# Nanobody mutations against a Staphylococcaceae phage head-tail adaptor

The target is a phage head-tail adaptor from Staphylococcaceae: MAYHFNSRIEIIKEVEGDDDFLPGGGGTVDKTIAKPWADVRTIKGSEYADLGTTVNEYPIRFIIRYREGIENAHFVKYGKRKYNIKSVTNDNGRNQTLTIFAISKFM

The starting nanobody, numbered sequentially along its chain: QVQLVESGGGLVQVGGSLRLSCVVSGSISGLGVMGWYRQAPGKRREMVADIFDDGSTDYAGSVKGRFTISRDNAKKTSYLQMNNVKPEDTGVYYCRLDGVKSYWGQGTQVTVSS

Predicted starting complex, target first:
């Protein structure tokens, strides 16, 4: 089970903007809280067998080295997409790697 | 109860240098991202620099090459070294901690004079 942590991803927390700081004031803004290296595992083409479907989601898995502080309320920014985290799994419970399952919608 | 306390602000001449410090006190699980923001009179508060727990950094374009952020996790402290300061660097500088929760310091005034 060899991992290749060769892709940089960003872990994003949405924070409240305010009138005095952060772009987007008055709403929520994205704040990067970590920039780990990941093995990015895209979903197989067979799971997208019908590209003409009404499904408009891009599921993806990110495997990173174990760390604390990543929660389902966070997001992953990778490439030009922002993915909603659906689960964070401590692989084998041994604090070695995390598997992040995440989904982005079509733009 | 987490508190962030800035120090090191003051008056500095154009082209000079100043070092700001931010000490995190209180009980916290992991430090997360330590950052510096600033607010000039009449402007929105802007990001100046972030340092992540792995030591990587991000800077605002206006300060790249002049400012350096660093951290000492044992002392729960971040530093902002400001070199070759310009009048547009004048403002209140705030440290920020982004972990499970986010926290602001009270701010320290930096005034760049000619």

All structures and binding effects described here were predicted by computation, not measured in a laboratory.

## CDR1 and CDR3

The first candidate was G32L, at a CDR1 glycine that had no steady contact with the target. Next to the starting design, it was predicted to bind better. The leucine lay against target I33 and G69, probably adding nonpolar contact where glycine had no side chain to offer. This became the working design.

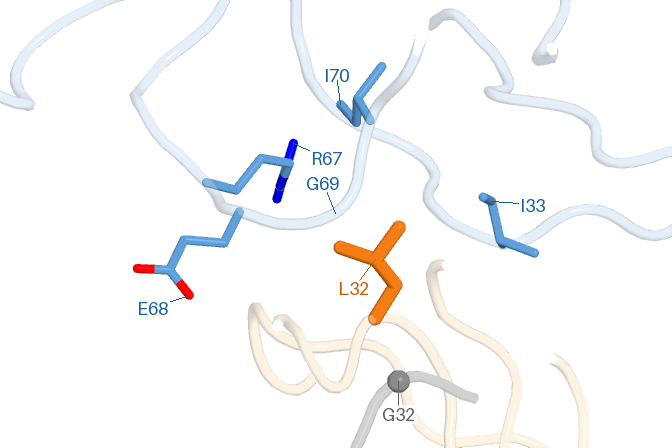
G32L near target I33, R67 and G69, with the old side chain in gray, the new one in orange and target residues in blue. These views use one predicted model apiece and draw its polar contacts as dashes; the text goes by what most predictions agree on, which may be fewer bonds.

S102E changed a CDR3 serine that hydrogen bonded to target K13. With it in place, computed binding was about the same as for the working design. The glutamate formed a salt bridge with target K31, while binder D98 switched its bridge from K31 to K13, and binder Y37 and D50 lost their bonds to K31. The charges seem to have swapped partners for no net gain, so the serine stayed.

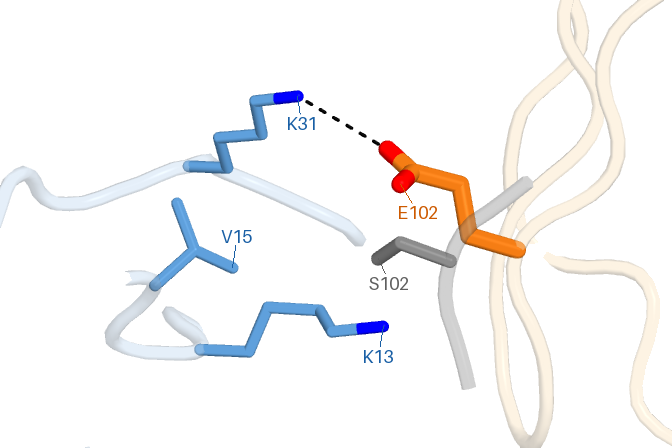
S102E with target K13, V15 and K31.

L32Y put tyrosine in place of the leucine resting on target I33 and G69. Relative to the working design, it greatly weakened the predicted association. No reliable bound arrangement emerged, so there were no contacts to inspect, but a rigid aromatic ring may have been too bulky here.

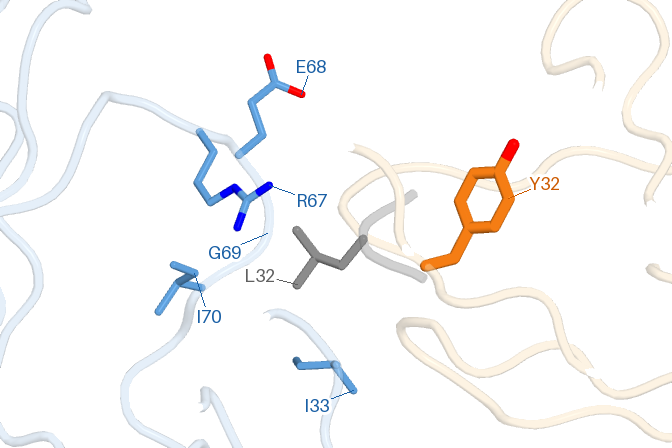
L32Y with target I33, R67 and G69.

## Around target R67 and I33

D53G removed the CDR2 aspartate that formed a salt bridge with target R67. This variant was predicted to engage the target far less strongly than the working design, and it could not be placed with confidence. Losing the charge pair was a likely cause, though glycine may also have loosened the loop.

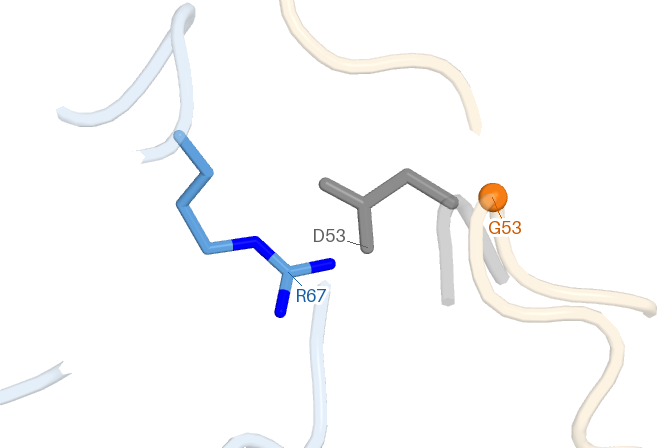
D53G with target R67.

L32R exchanged the leucine touching target I33 and G69 for arginine. It was expected to lower binding sharply, and the modelled complex was too uncertain to interpret. Plausibly, a long, positive side chain suited neither the nonpolar I33 nor the nearby R67 of the target.

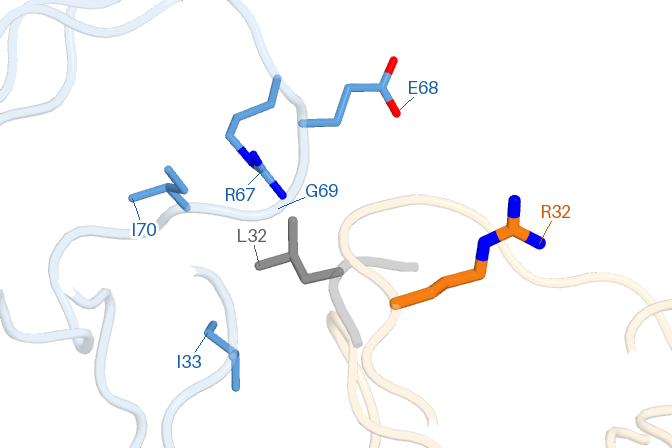
L32R with target I33, R67 and G69.

V33A shortened the CDR1 valine that sat against target I33. As a result, a great deal of predicted affinity was gained. Alanine kept that contact, binder L32 now reached target R67, and binder Y37 traded its hydrogen bond to target K31 for close packing with it. The smaller residue probably let the surfaces settle together, even though binder R96 came near the similarly charged target K13. V33A joined G32L in the working design.

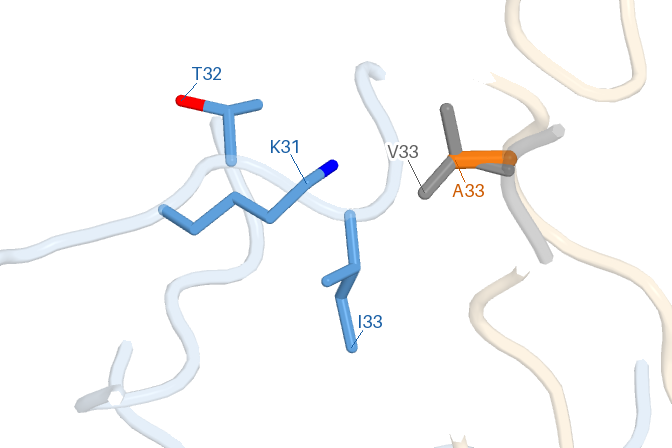
V33A with target K31, T32 and I33.

## CDR2 and CDR3 around the target's basic residues

T57A altered a CDR2 threonine with no lasting target contact. Next to the working design, it bound equally well in the prediction. Alanine made no steady contact either, suggesting that this side chain mattered little to the interface. The threonine was kept.

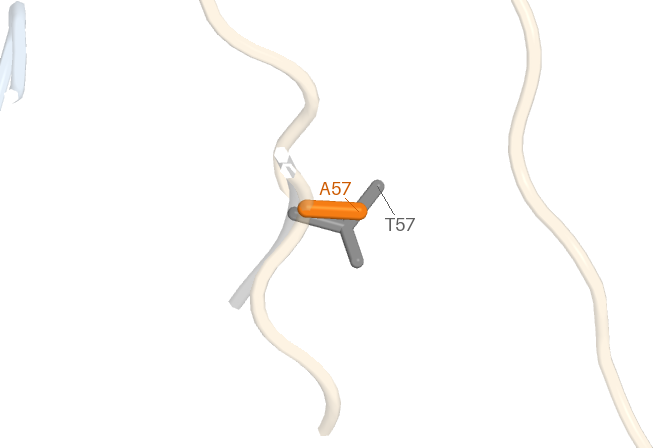
T57A, with no target residue close enough to be drawn.

D98P replaced a CDR3 aspartate that lay against target K31 and I33 and formed a salt bridge with K31. With proline in place, modelled binding was far weaker than for the working design. Proline only grazed target T32 and I33, and the contacts of binder Y37 with target K31 and binder S102 with target K13 disappeared. The lost charge and a more constrained backbone could both have contributed.

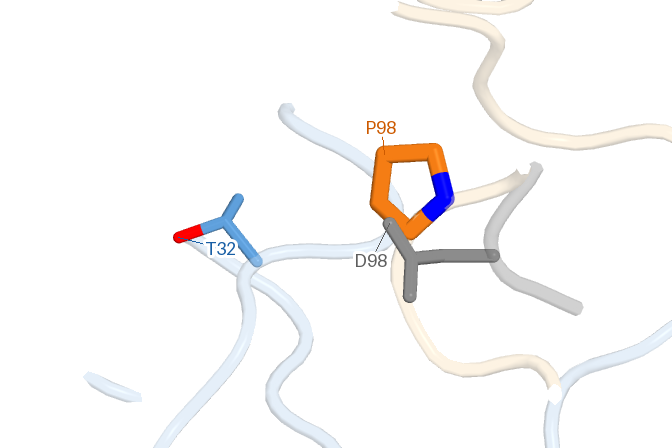
D98P with target T32, the old binder overlaid on the new pose.

D53E lengthened the acid paired with target R67 by one methylene. Relative to the working design, it weakened the computed association. Glutamate kept the salt bridge and also rested against R67, so the contacts did not explain the drop. Together with D53G, this suggested that the site preferred both the charge and the short reach of aspartate, which stayed.

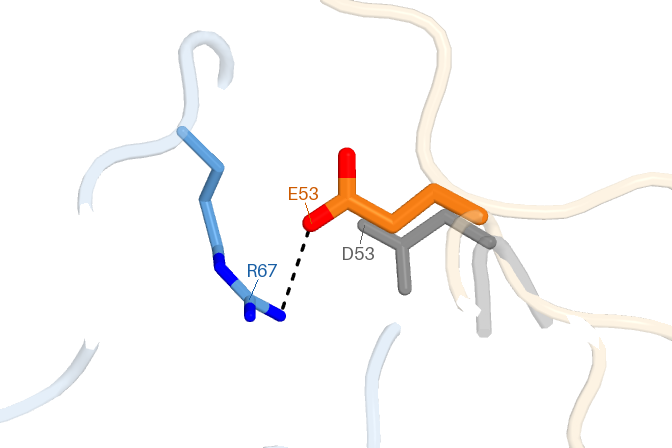
D53E with target R67.

S102A removed the hydroxyl that bonded to target K13. The variant was predicted to engage the target as strongly as the working design did. Alanine only brushed K13, binder D98 picked up a salt bridge to that lysine, and binder S56 lost its hydrogen bond to target R8. The serine's bond appeared dispensable, but the mutation offered no advantage and was not kept.

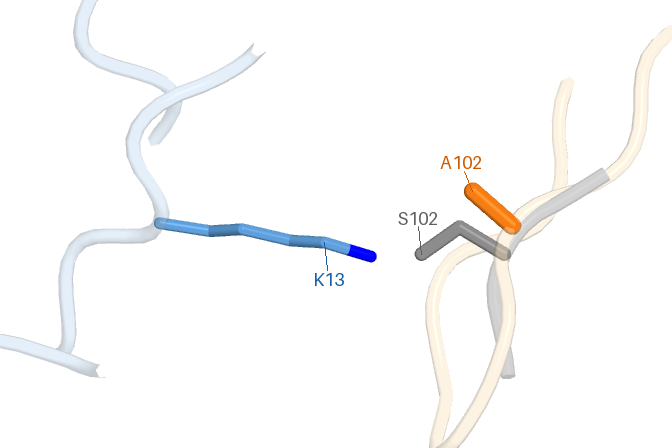
S102A with target K13.

## The target's K31 to K35 stretch and its neighbors

A33I put isoleucine in place of the alanine touching target I33. It was expected to lower binding greatly, and no dependable pose was found. Like the original valine, isoleucine branches right next to the backbone, and that bulk probably held the surfaces apart.

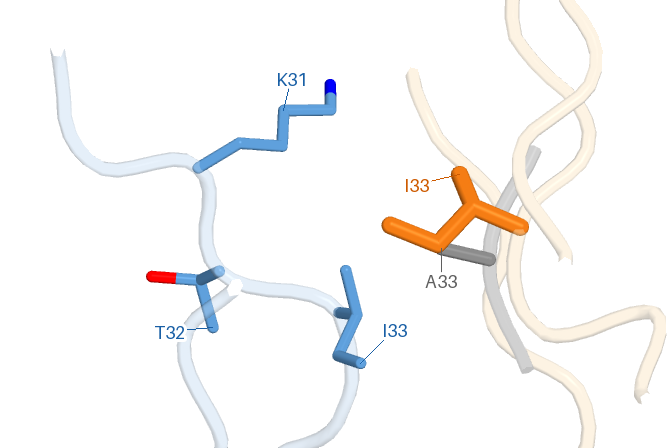
Binder A33I with target K31, T32 and I33.

S102R swapped the serine bonded to target K13 for arginine. As a result, much predicted affinity was lost. Arginine reached target V15 and formed a salt bridge with target D19, but it also brought positive charge close to K13, and binder S56 lost its bond to target R8. Since serine, alanine and glutamate had all been tolerated, repulsion or sheer size likely outweighed the new bridge.

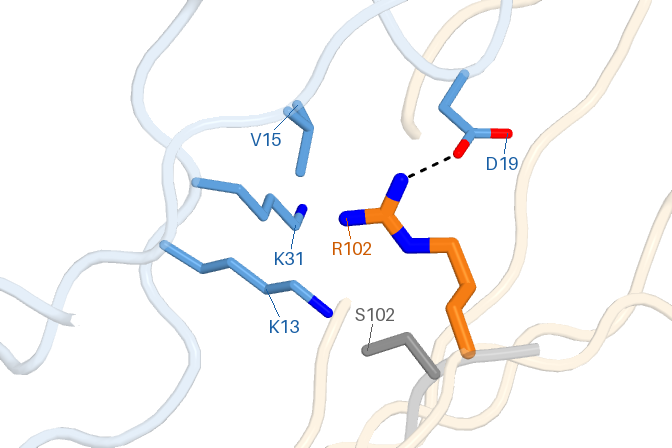
S102R with target K13, V15, D19 and K31.

D50G removed a CDR2 aspartate that paired with target K31. Next to the working design, this variant was predicted to bind far worse, with no trustworthy placement on the target. The missing charge may have been only part of the reason, because S102E had lost the same bridge harmlessly while supplying another acid for K31. Glycine could also have unsettled the nanobody's strand.

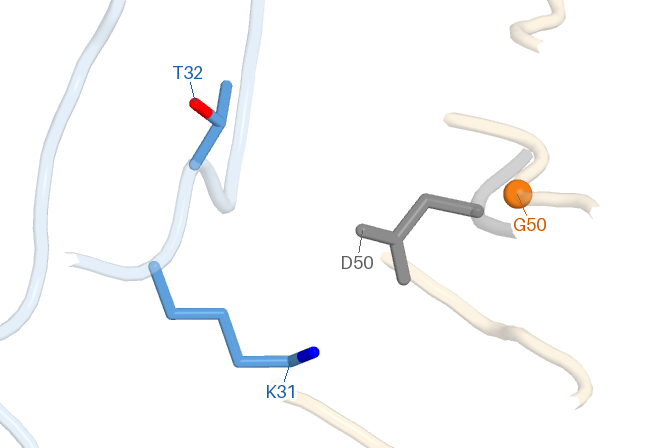
D50G with target K31 and T32.

D54E lengthened the CDR2 acid that formed a salt bridge with target R8. With it in place, computed binding was stronger than for the working design. Glutamate kept the bridge and also lay against target K35, so the extra methylene seemed to supply useful reach. The same substitution had done the opposite at position 53, one residue away. The working design now carried G32L, V33A and D54E.

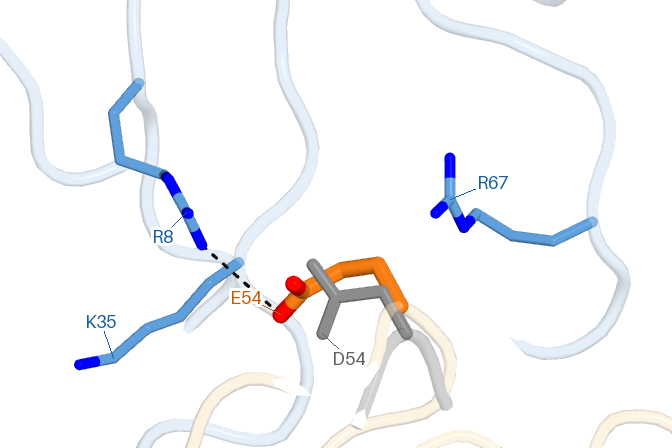
D54E with target R8, K35 and R67.

A33M placed a long, flexible side chain where alanine met target I33. Relative to the working design, it weakened the predicted association. Methionine touched both I33 and K31 of the target, but binder Y37 and R96 no longer rested against K31. It probably crowded these neighbors, although its unbranched chain may explain why the penalty was milder than with isoleucine. Alanine stayed.

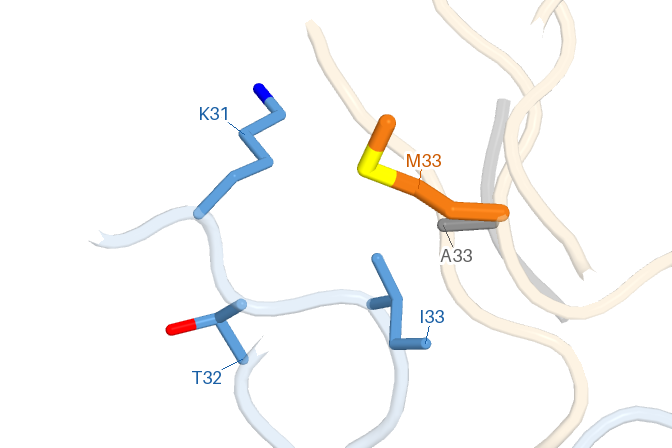
A33M with target K31, T32 and I33.

## The loops facing target G69

L32N replaced the leucine, by now in contact with target I33, R67 and G69, with a polar residue of similar size. This variant was predicted to engage the target far less strongly than the working design. Asparagine made only a glancing contact with I33. Binder L31 gained contacts with target A34 and R67, and binder E54 bonded to the backbone of target K35, but these apparently could not replace the leucine's nonpolar surface.

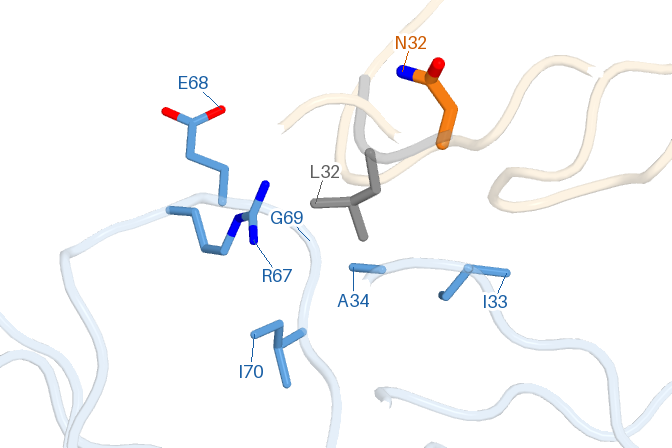
L32N with target I33, A34, R67 and G69.

G99V added a side chain to a CDR3 glycine that just skimmed target G69. It was expected to lower binding and was not kept. The backbones of binder V99 and V100 hydrogen bonded to target K13, binder D98 formed a salt bridge with it, and V100 touched target E71. However, binder L32, Y37 and R44 lost contact with target R67, K31 and L22, respectively. Valine may have reshaped the loop, improving its local contacts at the expense of the wider fit.

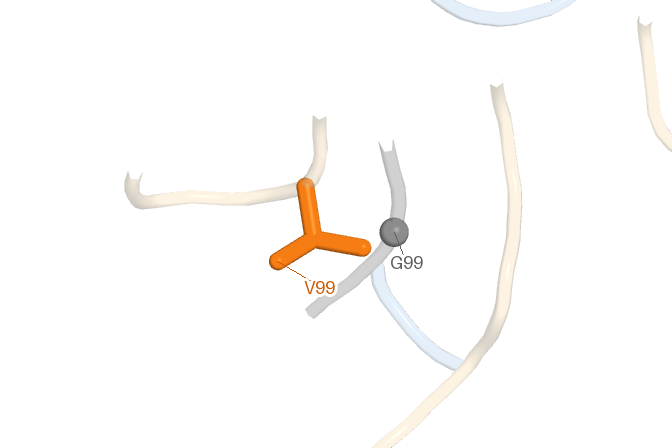
G99V, with no target residue close enough to be drawn.

L32Y was tried again, now alongside A33 and E54, replacing the leucine that touched target I33, R67 and G69. As a result, a large amount of predicted affinity was lost. Tyrosine held no steady contact, and binder R45 and R96 drew away from target D20 and K31, respectively. The ring seemed a poor fit even beside the smaller residue at position 33, so leucine stayed.

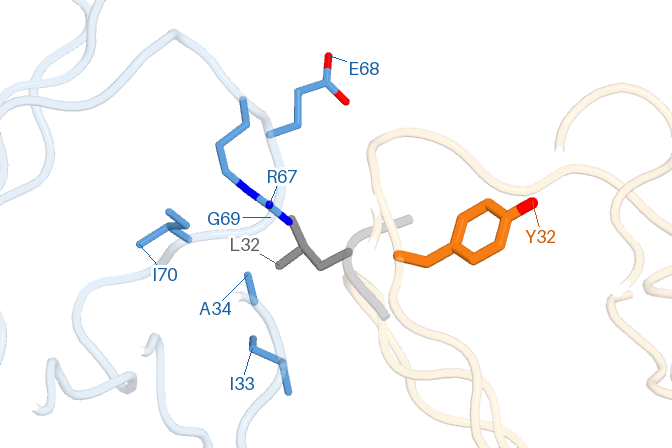
L32Y with target I33, A34, R67 and G69.

## The whole interface

The best design overall combined G32L, V33A and D54E. It had a confidently modelled interface and was predicted to bind far better than the starting nanobody.

Its sequence: QVQLVESGGGLVQVGGSLRLSCVVSGSISGLLAMGWYRQAPGKRREMVADIFDEGSTDYAGSVKGRFTISRDNAKKTSYLQMNNVKPEDTGVYYCRLDGVKSYWGQGTQVTVSS

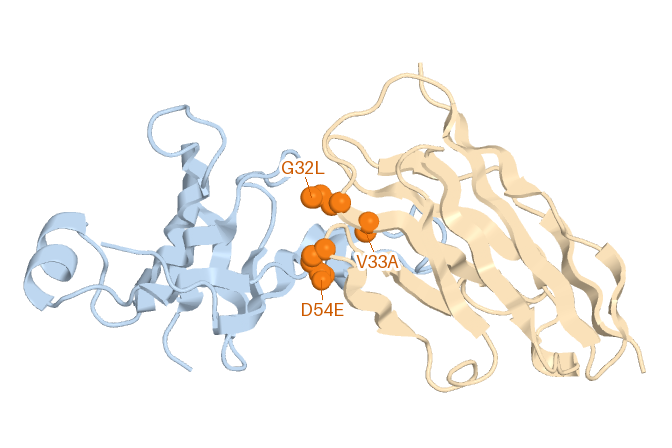
The whole final complex, with the target in pale blue, the binder in pale orange and the side chains that differ from the start as orange spheres.

The predictions favored a close nonpolar fit around target I33. That meant leucine at binder position 32, spanning target I33, R67 and G69, and a small alanine at position 33. Tyrosine, arginine and asparagine at 32, and every larger residue tried at 33, fared worse.

Around that patch, they favored acids facing the target's basic residues: D50 and D98 for target K31, the short D53 for target R67, and the longer E54 for target R8 and K35. Binder D58 also paired with target K35, binder F52 covered target T32 through K35, and framework residues Y37, R44, R45 and W104 met the target's D20 to P23 loop, though none of these was mutated.

Binder position 57 tolerated alanine, and 102 tolerated alanine or glutamate. The predictions argued against arginine at 102 beside target K13, glycine at 50 or 53, proline at 98 and valine at 99. Extra contacts alone were a poor guide, and they were most promising when the existing ones stayed in place.